The site on this bacterial target, annotated as the molecular chaperone DnaK, poses a problem of charge and exposed backbone. An acidic loop, rich in cysteine, runs between helical segments, and an antibody Fv must find partners for its carboxylates and peptide groups in competition with water. All structures and binding effects here come from computation rather than experiment.

Target sequence: MPEASILATCHQRLQDELVQTHNAIAQAEASCGVVELDQSSVGRVSRIDAMQQQALGKATQARLIQRLRKLTAAINRLEANTYGECCDCGADIEAPRLNADPATPFCAECAAERER

Starting Fv: VH: EVQLQQSGAELVKPGASVKLSCKASGYLSRHDNIHWVKQRPGRGLEWIGRIHAGRGETKYNLKFKSKATLTVDKPSSTAYMQLSSLTSEDSAVYYCARQRRRRDSDSEYWGQGTTLTVSS VL: QAVVTQESALTTSPGETVTLTCRSSTGAVTTLNLTNWVQEKPRHLFTGLIGGTLNRLPGVPARFSGSLIGNKAALTITGAQTEDEAIYFCALRYNYLRVFGGGTKLTVL

Predicted starting complex, target first:
């Protein structure tokens, strides 16, 4: 009952999120584009909003790039048949953790240690 | 300084079982994986399996899955390998190796080996 | 099952650089094969040298390094010394399975 069907499901979930993450990065890059600002008083309010939107886009892009690396690493582990093993200690990652986030590289104990 | 101390040589009869020990210096933690390796002359090295010292989780080479049983006793910092239904093909030197994995560091220490002779 | 292949023997001289290789029957060796290198000296003295393909283990002399060269894992000894005469095994990981090569006998003359 086969571990293979669970792995195929995880692989598909990771690929789907990889595509979504790539698309979201492209959208965030558009938000980080050159800010052209109008000098009028109405333009001043618009300029503040545009600069705030650019800052949000840069922060979003950074988070998405980190997520992309994590997703790519998880897919590489699947393809190398090392998926599901904690990268720190070598124990099996708990099934609920993999179900919640198939890209997670750590078991619960090692994840908690890293947050200290 | 000795990191792993293995039990002494064993002479056993076919069909018997034997339990080999591997005592680690210091405390065995969830960062320790104990590997077992078989060496026969002219046959190179064969990986038998490993046990995660924190959880007692085992992974076996399928070739050895019905032959070997790995356990760990955390209070004594000792790993064990039991070999069952012994035949002359089980005569070999058996090594344990302590792999310690931590975030940015890794180490691996080998025991001195235990010679097992299966003879009628 | 995968077969891991090493040179059966290599000869070098003190001060020379020598490279031992480790090939997988299943394809190119990558960092996910987590290549280990171990040294066997007489009377079954085993010393781990390299873990995780690239990482020199604690206490191992700096002349030992691990790498990937072409489609193989490699152990390089830069400035070989007479005490480096030994048998060198690599092991490649496939899933949780560790598969050893046949070993390379290094002679230093």
């Amino acid at each position: 009952m086969p571990e293979a069907s669970i792995l195929a499901t995880c692989h598909q979930r990771l690929q789907d999120e990889l595509v979504q993450t790539h698309n979201a990065i492209a959208q965030a890059e558009a938000s980080c584009g050159v800010v052209e600002l109008d000098q009028s008083s109405v333009g001043r309010v618009s300029r503040i909003d545009a600069m705030q939107q650019q800052a949000l886009g840069k922060a979003t892009q950074a988070r998405l790039i980190q997520r992309l690396r994590k997703l790519t690493a998880a897919i590489n582990r699947l393809e190398a048949n090392t998926y599901g093993e904690c990268c720190d200690c070598g124990a099996d990652i708990e099934a609920p953790r993999l179900n919640a986030d198939p890209a997670t590289p750590f078991c619960a104990e090692c994840a908690a240690e890293r947050e200290r | 300084e000795v990191q792993l101390q293995q039990s002494g040589a064993e002479l056993v009869k076919p069909g018997a079982s034997v339990k080999l020990s591997c005592k680690a210096s210091g405390y065995l933690s969830r960062h320790d994986n104990i590997h077992w390796v078989k060496q026969r002359p002219g046959r190179g090295l064969e990986w038998i399996g490993r046990i995660h010292a924190g959880r007692g989780e085992t992974k076996y080479n399928l070739k050895f899955k019905s032959k070997a049983t790995l356990t760990v006793d955390k209070p004594s910092s000792t790993a064990y390998m039991q070999l069952s239904s012994l035949t002359s093909e089980d005569s070999a030197v058996y090594y344990c190796a302590r792999q310690r994995r931590r975030r940015d560091s890794d180490s691996e220490y080998w025991g001195q080996g235990t010679t097992l002779t299966v003879s009628s | 099952q995968a077969v891991v292949t090493q040179e059966s023997a290599l000869t070098t001289s003190p001060g020379e650089t020598v490279t031992l290789t480790c090939r997988s029957s299943t394809g190119a060796v990558t960092t996910l094969n987590l290549t280990n290198w171990v040294q066997e000296k007489p009377r079954h003295l085993f010393t781990g040298l390299i873990g995780g393909t690239l990482n020199r283990l604690p206490g191992v002399p700096a002349r030992f390094s691990g790498s990937l060269i072409g489609n193989k894992a490699a152990l390089t000894i830069t400035g070989a010394q007479t005490e480096d005469e030994a048998i060198y095994f690599c092991a490649l990981r496939y899933n949780y399975l560790r598969v050893f090569g046949g070993g390379t006998k290094l002679t230093v003359l």

Residues are numbered sequentially along each chain, not by an antibody convention. Each round edits the best design so far, called the reference. Binder residues carry a heavy-chain or light-chain label, and their contact partners belong to the target.

## Round 1: three arginines

Heavy-chain R30S/R102M and light-chain R93L replace three arginines. Heavy-chain Arg30 lies against Glu109 and Cys110 and, like heavy-chain Arg102, pairs with Glu113; light-chain Arg93 pairs with Glu85. Predicted affinity falls far below the reference.

No reliable binding arrangement emerges. Losing three salt bridges to an acidic surface is a plausible cause, though the edits cannot be separated.

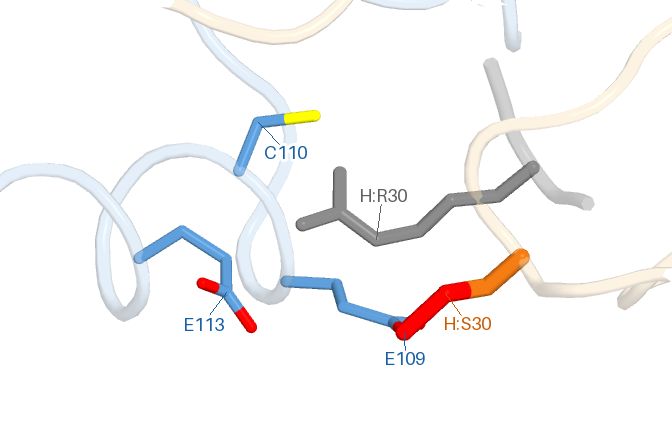
Heavy-chain R30S near target Glu109, Cys110 and Glu113, with the old side chain gray, the new one orange and target residues blue. Only one of the repeated predictions is pictured each time, with dashes for its possible hydrogen bonds; the discussion ignores those that don't recur across predictions.

## Round 2: around the acidic loop

Heavy-chain K59R/R101Q accompanies light-chain R93L. Heavy-chain Lys59 pairs with Asp92. Heavy-chain Arg101 shares Glu85 with light-chain Arg93, hydrogen-bonds to the Cys87 backbone and rests on Cys89. With these edits, the binder is predicted to hold the target far less firmly.

The complex cannot be placed with confidence. K59R preserves charge, so suspicion falls on the two edits that remove partners of Glu85.

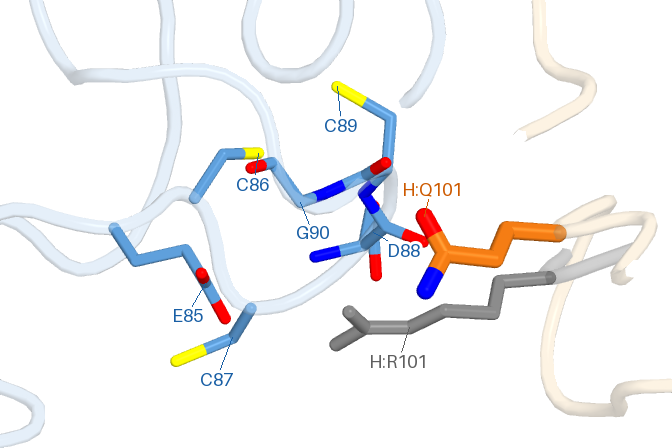
Heavy-chain R101Q, laid onto the reference pose, beside target Glu85 through Gly90.

## Round 3: heavy-chain position 57

Heavy-chain E57Q changes a CDR-H2 glutamate that touches Ala91 and Asp92 and hydrogen-bonds to the Asp92 backbone, with the two carboxylates close together. The edit appears inconsequential for predicted binding and is not kept.

Glutamine retains the Asp92 contacts and removes the like charge, but leaves Ala91. Perhaps the neighboring positive residues already soften the repulsion.

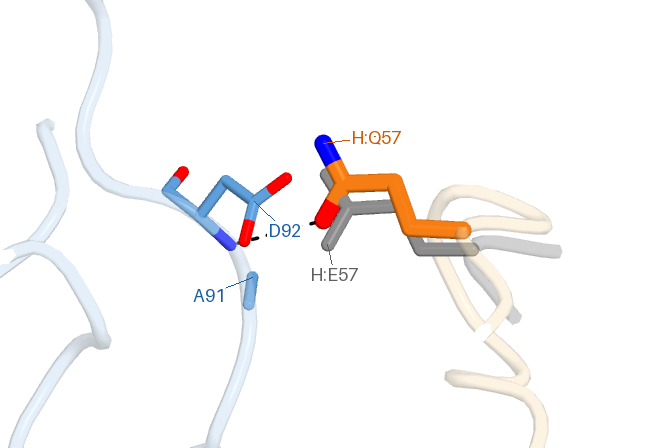
Heavy-chain E57Q beside target Ala91 and Asp92.

## Round 4: heavy-chain position 55

Heavy-chain R55S shortens a CDR-H2 arginine that rests on Ala91, hydrogen-bonds to the Asp92 backbone and pairs with Glu94. The edit severely compromises predicted affinity.

No dependable pose remains. This loss belongs to one residue, probably because serine has neither the reach nor the charge to tie these groups together.

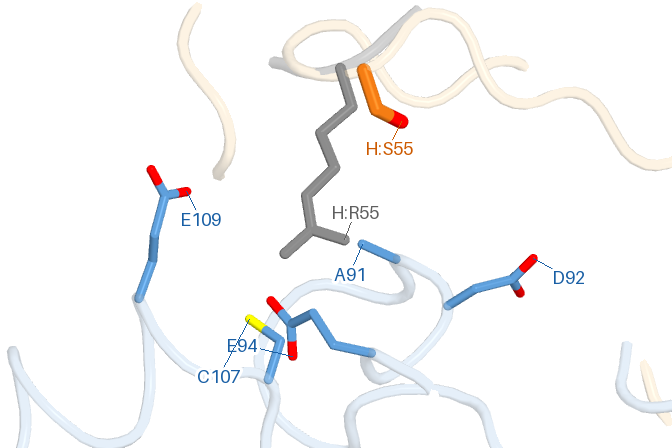
Heavy-chain R55S with target Ala91, Asp92, Glu94, Cys107 and Glu109.

## Round 5: three CDRs

Heavy-chain N33Y joins light-chain L32D/R93N. Heavy-chain Asn33 hydrogen-bonds to the Cys89 backbone, light-chain Leu32 lies against helical Asn76 and Ala80, and light-chain Arg93 pairs with Glu85. Computed affinity is greatly diminished.

The binding geometry is unresolved. A bulky ring against the loop, a carboxylate at a packing position and a lost salt bridge could each contribute.

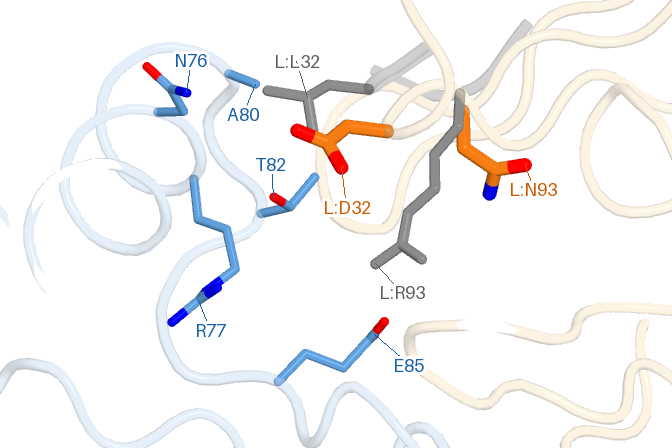
Light-chain L32D/R93N, laid onto the reference pose, with target Asn76, Arg77, Ala80, Thr82 and Glu85.

## Round 6: CDR-H3 and the light chain

Heavy-chain R103G comes with light-chain N33H/N95W. Heavy-chain Arg103 presses against the like-charged Arg114, light-chain Asn33 has no stable partner, and light-chain Asn95 touches only Asn81. The modelled binder holds the target more firmly and becomes the reference.

Heavy-chain Gly103 hydrogen-bonds to Asp88 through its backbone. Light-chain Trp95 spreads across Met1, Pro2, Leu7, Asn81, Thr82 and Tyr83, with a backbone hydrogen bond to Asn81, while light-chain His33 grazes Ala80. Elsewhere, heavy-chain Arg30 gains a salt bridge to Glu109 and heavy-chain Arg50 loses one to Glu85. Relieved repulsion and broader packing are both credible explanations, but neither is isolated.

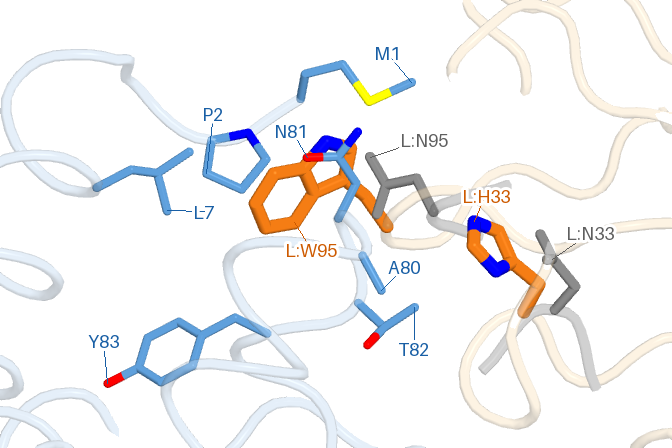
Light-chain N95W/N33H with target Met1, Pro2, Leu7 and Ala80 through Tyr83.

## Round 7: light-chain position 96

Light-chain Y96G removes a CDR-L3 tyrosine that leans on Met1 and hydrogen-bonds to its backbone. The edit appears beneficial to predicted binding and is carried forward.

The glycine backbone now hydrogen-bonds to Glu85. Heavy-chain Gly103 and light-chain His33 gain hydrogen bonds to the backbones of Asp88 and Ala80, respectively. Removing the ring may let the Fv settle more closely, outweighing a contact with a possibly mobile terminus.

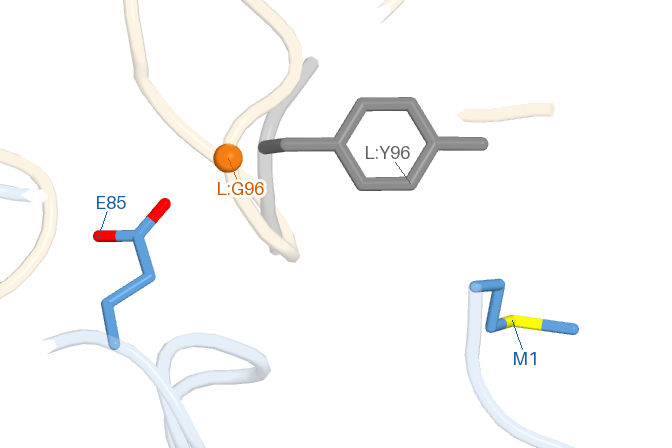
Light-chain Y96G with target Met1 and Glu85.

## Round 8: across the heavy-chain CDRs

Heavy-chain N33H/E57Q/D106S alters the asparagine bonded to the Cys89 backbone, the glutamate beside Asp92 and an aspartate with no lasting contact. The combination leaves predicted affinity about unchanged, and the reference stands.

Heavy-chain His33 keeps the hydrogen bond and adds Gly90, Gln57 behaves as before, and Ser106 stays free. The Glu85 salt bridge passes from heavy-chain Arg101 to Arg50, suggesting that contacts are mostly being exchanged.

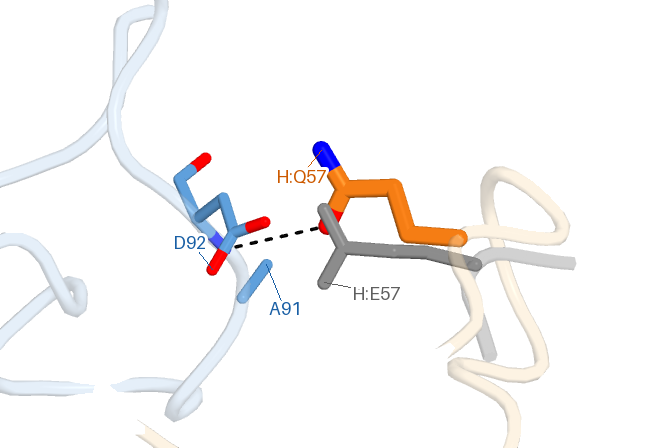
Heavy-chain E57Q next to target Ala91 and Asp92.

## Round 9: CDR-H2 and CDR-L3

Heavy-chain H52Q/K59I joins light-chain R93I. Heavy-chain His52 rests on Cys89 and Ala91, while heavy-chain Lys59 and light-chain Arg93 pair with Asp92 and Glu85, respectively. Predicted affinity drops far below the reference.

No trustworthy pose is found. Isoleucines cannot compensate the two carboxylates, a likely cost, although losing the histidine may also matter.

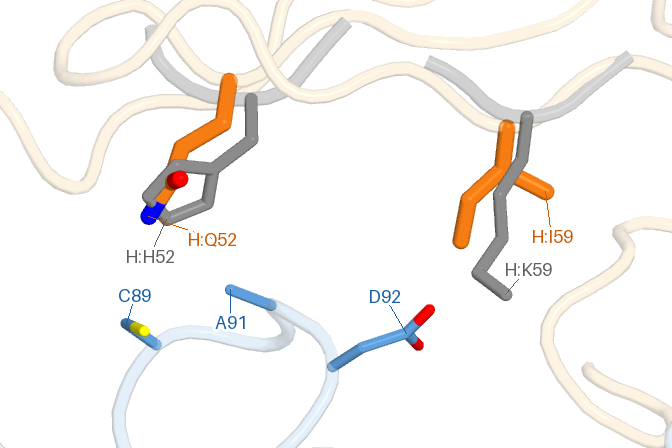
Heavy-chain H52Q/K59I, laid onto the reference pose, with target Cys89, Ala91 and Asp92.

## Round 10: heavy-chain charges

In heavy-chain R30S/E57Q/S107D, the outgoing Arg30 touches Cys110 and pairs with Glu109 and Glu113, Glu57 sits beside Asp92, and Ser107 has no steady partner. With these edits, the binder is expected to hold more firmly, and all three enter the reference.

Heavy-chain Ser30 hydrogen-bonds to Glu109, and heavy-chain His31 takes up Glu113. Heavy-chain Gln57 keeps its Asp92 hydrogen bond, heavy-chain Arg50 gains a salt bridge to Asp92, and heavy-chain Asp107 stays free. The smaller serine may make room for histidine, but no single edit can claim the gain. R30S is evidently tolerable in this background, which hints that its companions caused the loss in round 1.

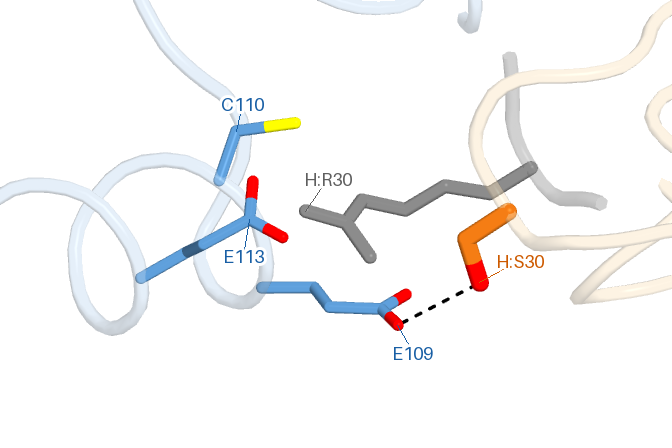
Heavy-chain R30S with target Glu109, Cys110 and Glu113.

## Round 11: the periphery

Heavy-chain S29T/G54Y/D104E changes three residues without persistent target contacts. The set appears detrimental to predicted binding and is dropped.

Heavy-chain Tyr54 reaches Glu109, while the other two remain unengaged. The contacts do not explain the loss; replacing glycine might strain CDR-H2.

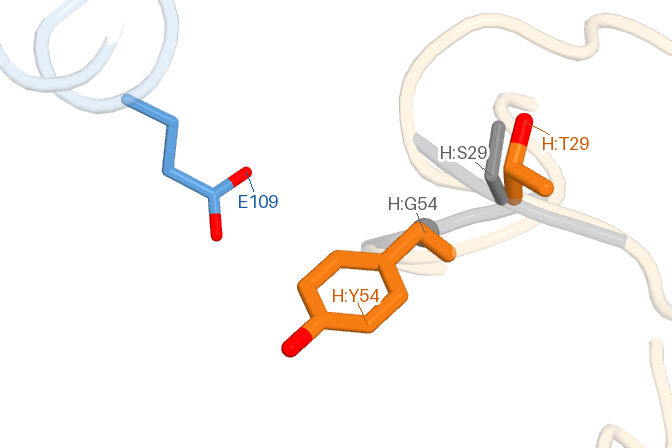
Heavy-chain G54Y/S29T near target Glu109.

## Round 12: CDR-H1 and CDR-L3

Heavy-chain S29T/N33H accompanies light-chain R98A. Only heavy-chain Asn33 has a steady partner, the Cys89 backbone. The edits largely spare predicted affinity but are not adopted.

Heavy-chain His33 trades that hydrogen bond for packing against Gly90 and Ala91. Glu85 again switches from heavy-chain Arg101 to Arg50, and light-chain Trp95 loses Leu7 and Tyr83. Gains and losses seem to balance, and S29T looks a less likely culprit for round 11.

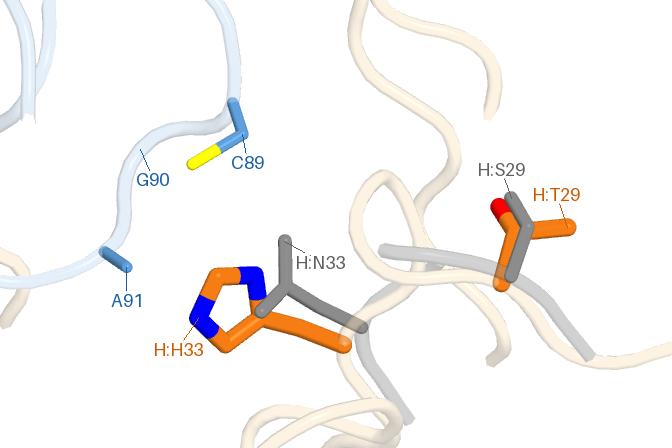
Heavy-chain N33H/S29T with target Cys89, Gly90 and Ala91.

## Round 13: heavy-chain position 31

Heavy-chain H31L replaces the histidine that hydrogen-bonds to Glu113. Computed affinity is sharply diminished.

Leucine finds no stable contact, and heavy-chain Arg101 loses its packing against Cys89. A nonpolar side chain cannot donate to the carboxylate, and the histidine may also help position CDR-H3.

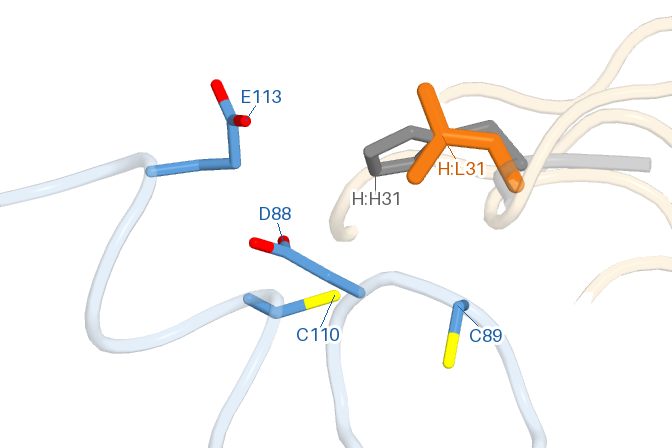
Heavy-chain H31L with target Asp88, Cys89, Cys110 and Glu113.

## Round 14: heavy-chain position 103

Heavy-chain G103K adds a side chain where the glycine backbone hydrogen-bonds to Asp88. With it, the modelled binder holds the target far less firmly.

The Asp88 bonds disappear, and lysine approaches Arg114, much as the original arginine did. A long cation probably both repels Arg114 and prevents close backbone approach, which supports a role for R103G in round 6.

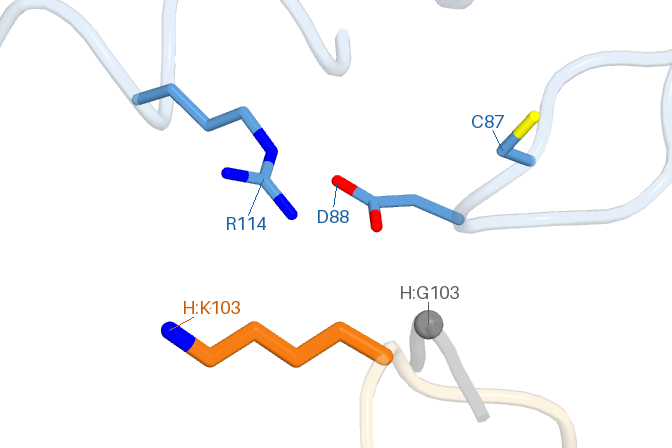
Heavy-chain G103K with target Cys87, Asp88 and Arg114.

## Round 15: arginines on both chains

Heavy-chain R55N comes with light-chain R93V/R98A. Heavy-chain Arg55 now pairs with Glu109 while still bonding to the Asp92 backbone; light-chain Arg93 pairs with Glu85, and light-chain Arg98 is free. The set appears strongly detrimental to predicted binding.

Heavy-chain Asn55 only brushes Ala91, light-chain Val93 only brushes Thr82, and heavy-chain Gly103 loses its bond to the Asp88 backbone. Since R98A was tolerated in round 12, the two missing salt bridges are the likelier cause.

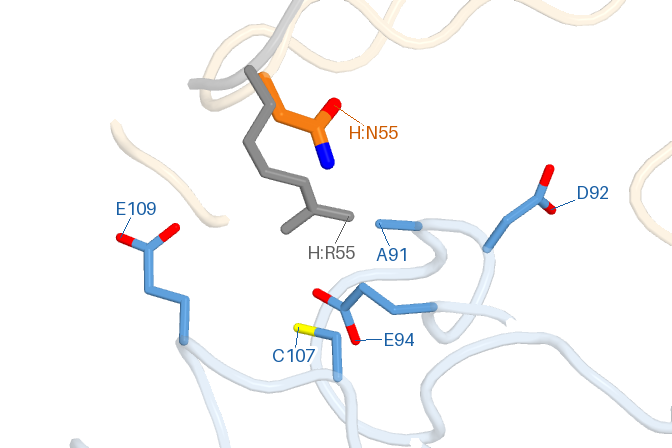
Heavy-chain R55N with target Ala91, Asp92, Glu94, Cys107 and Glu109.

## Round 16: CDR-H2 and two CDR-L3 positions

Heavy-chain R55S joins light-chain R93G/W95N, replacing the same two salt-bridging arginines and the tryptophan that covers Met1, Pro2, Leu7, Asn81 and Tyr83. The combination badly compromises predicted affinity.

Heavy-chain Ser55 has no steady partner, and light-chain Gly93 scarcely reaches Thr82. Light-chain Asn95 keeps Met1 and Asn81 and hydrogen-bonds to the Thr82 and Tyr83 backbones, but gives up Pro2 and Leu7. R55S was damaging alone in round 4, so the tryptophan's share is uncertain.

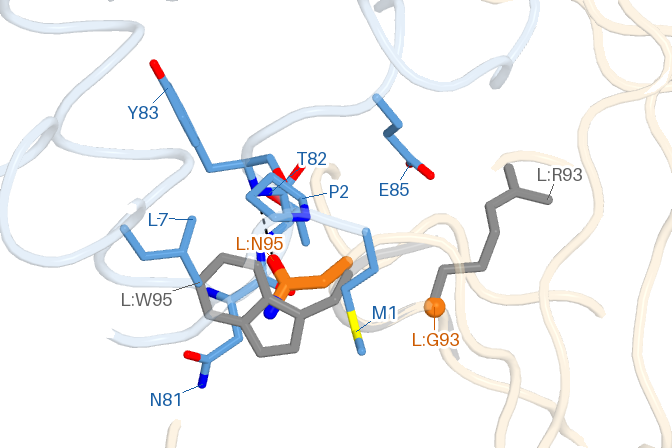
Light-chain W95N/R93G with target Met1, Pro2, Leu7, Asn81, Thr82, Tyr83 and Glu85.

## What the target wants

The best design is the reference from round 10, carrying heavy-chain R30S/E57Q/R103G/S107D and light-chain N33H/N95W/Y96G. It is predicted to bind far better than the start, with moderate confidence in the modelled interface.

Final Fv: VH: EVQLQQSGAELVKPGASVKLSCKASGYLSSHDNIHWVKQRPGRGLEWIGRIHAGRGQTKYNLKFKSKATLTVDKPSSTAYMQLSSLTSEDSAVYYCARQRRRGDSDDEYWGQGTTLTVSS VL: QAVVTQESALTTSPGETVTLTCRSSTGAVTTLHLTNWVQEKPRHLFTGLIGGTLNRLPGVPARFSGSLIGNKAALTITGAQTEDEAIYFCALRYWGLRVFGGGTKLTVL

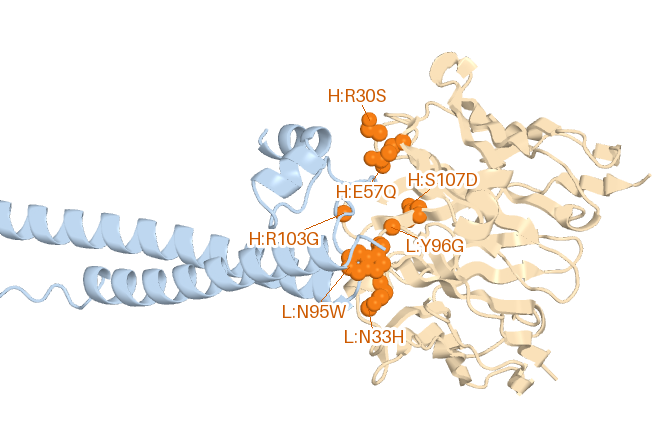
The final complex, with the target pale blue, the binder pale orange and side chains that differ from the start as orange spheres.

The predictions favor long positive side chains aimed at the target's carboxylates. Heavy-chain Arg55 has the most direct support. Light-chain Arg93 and heavy-chain Arg101 serve Glu85, heavy-chain Arg50 and Lys59 serve Asp92, and heavy-chain Arg102 serves Glu113. Every variant lacking light-chain Arg93 fares far worse, though each carries other edits.

Near Glu109 and Glu113, the predictions favor the polar donors heavy-chain Ser30 and His31. Heavy-chain position 33 accommodates asparagine or histidine, and position 57 glutamate or glutamine. Glycine suits heavy-chain 103 and light-chain 96, apparently by allowing close approach, while light-chain Leu32, His33 and Trp95 cover the surface around Ala80 and the target's N-terminus.

The changes to avoid are shortening the arginines that reach the acidic loop, putting leucine in place of the histidine at Glu113, and pointing a positive side chain at Arg114.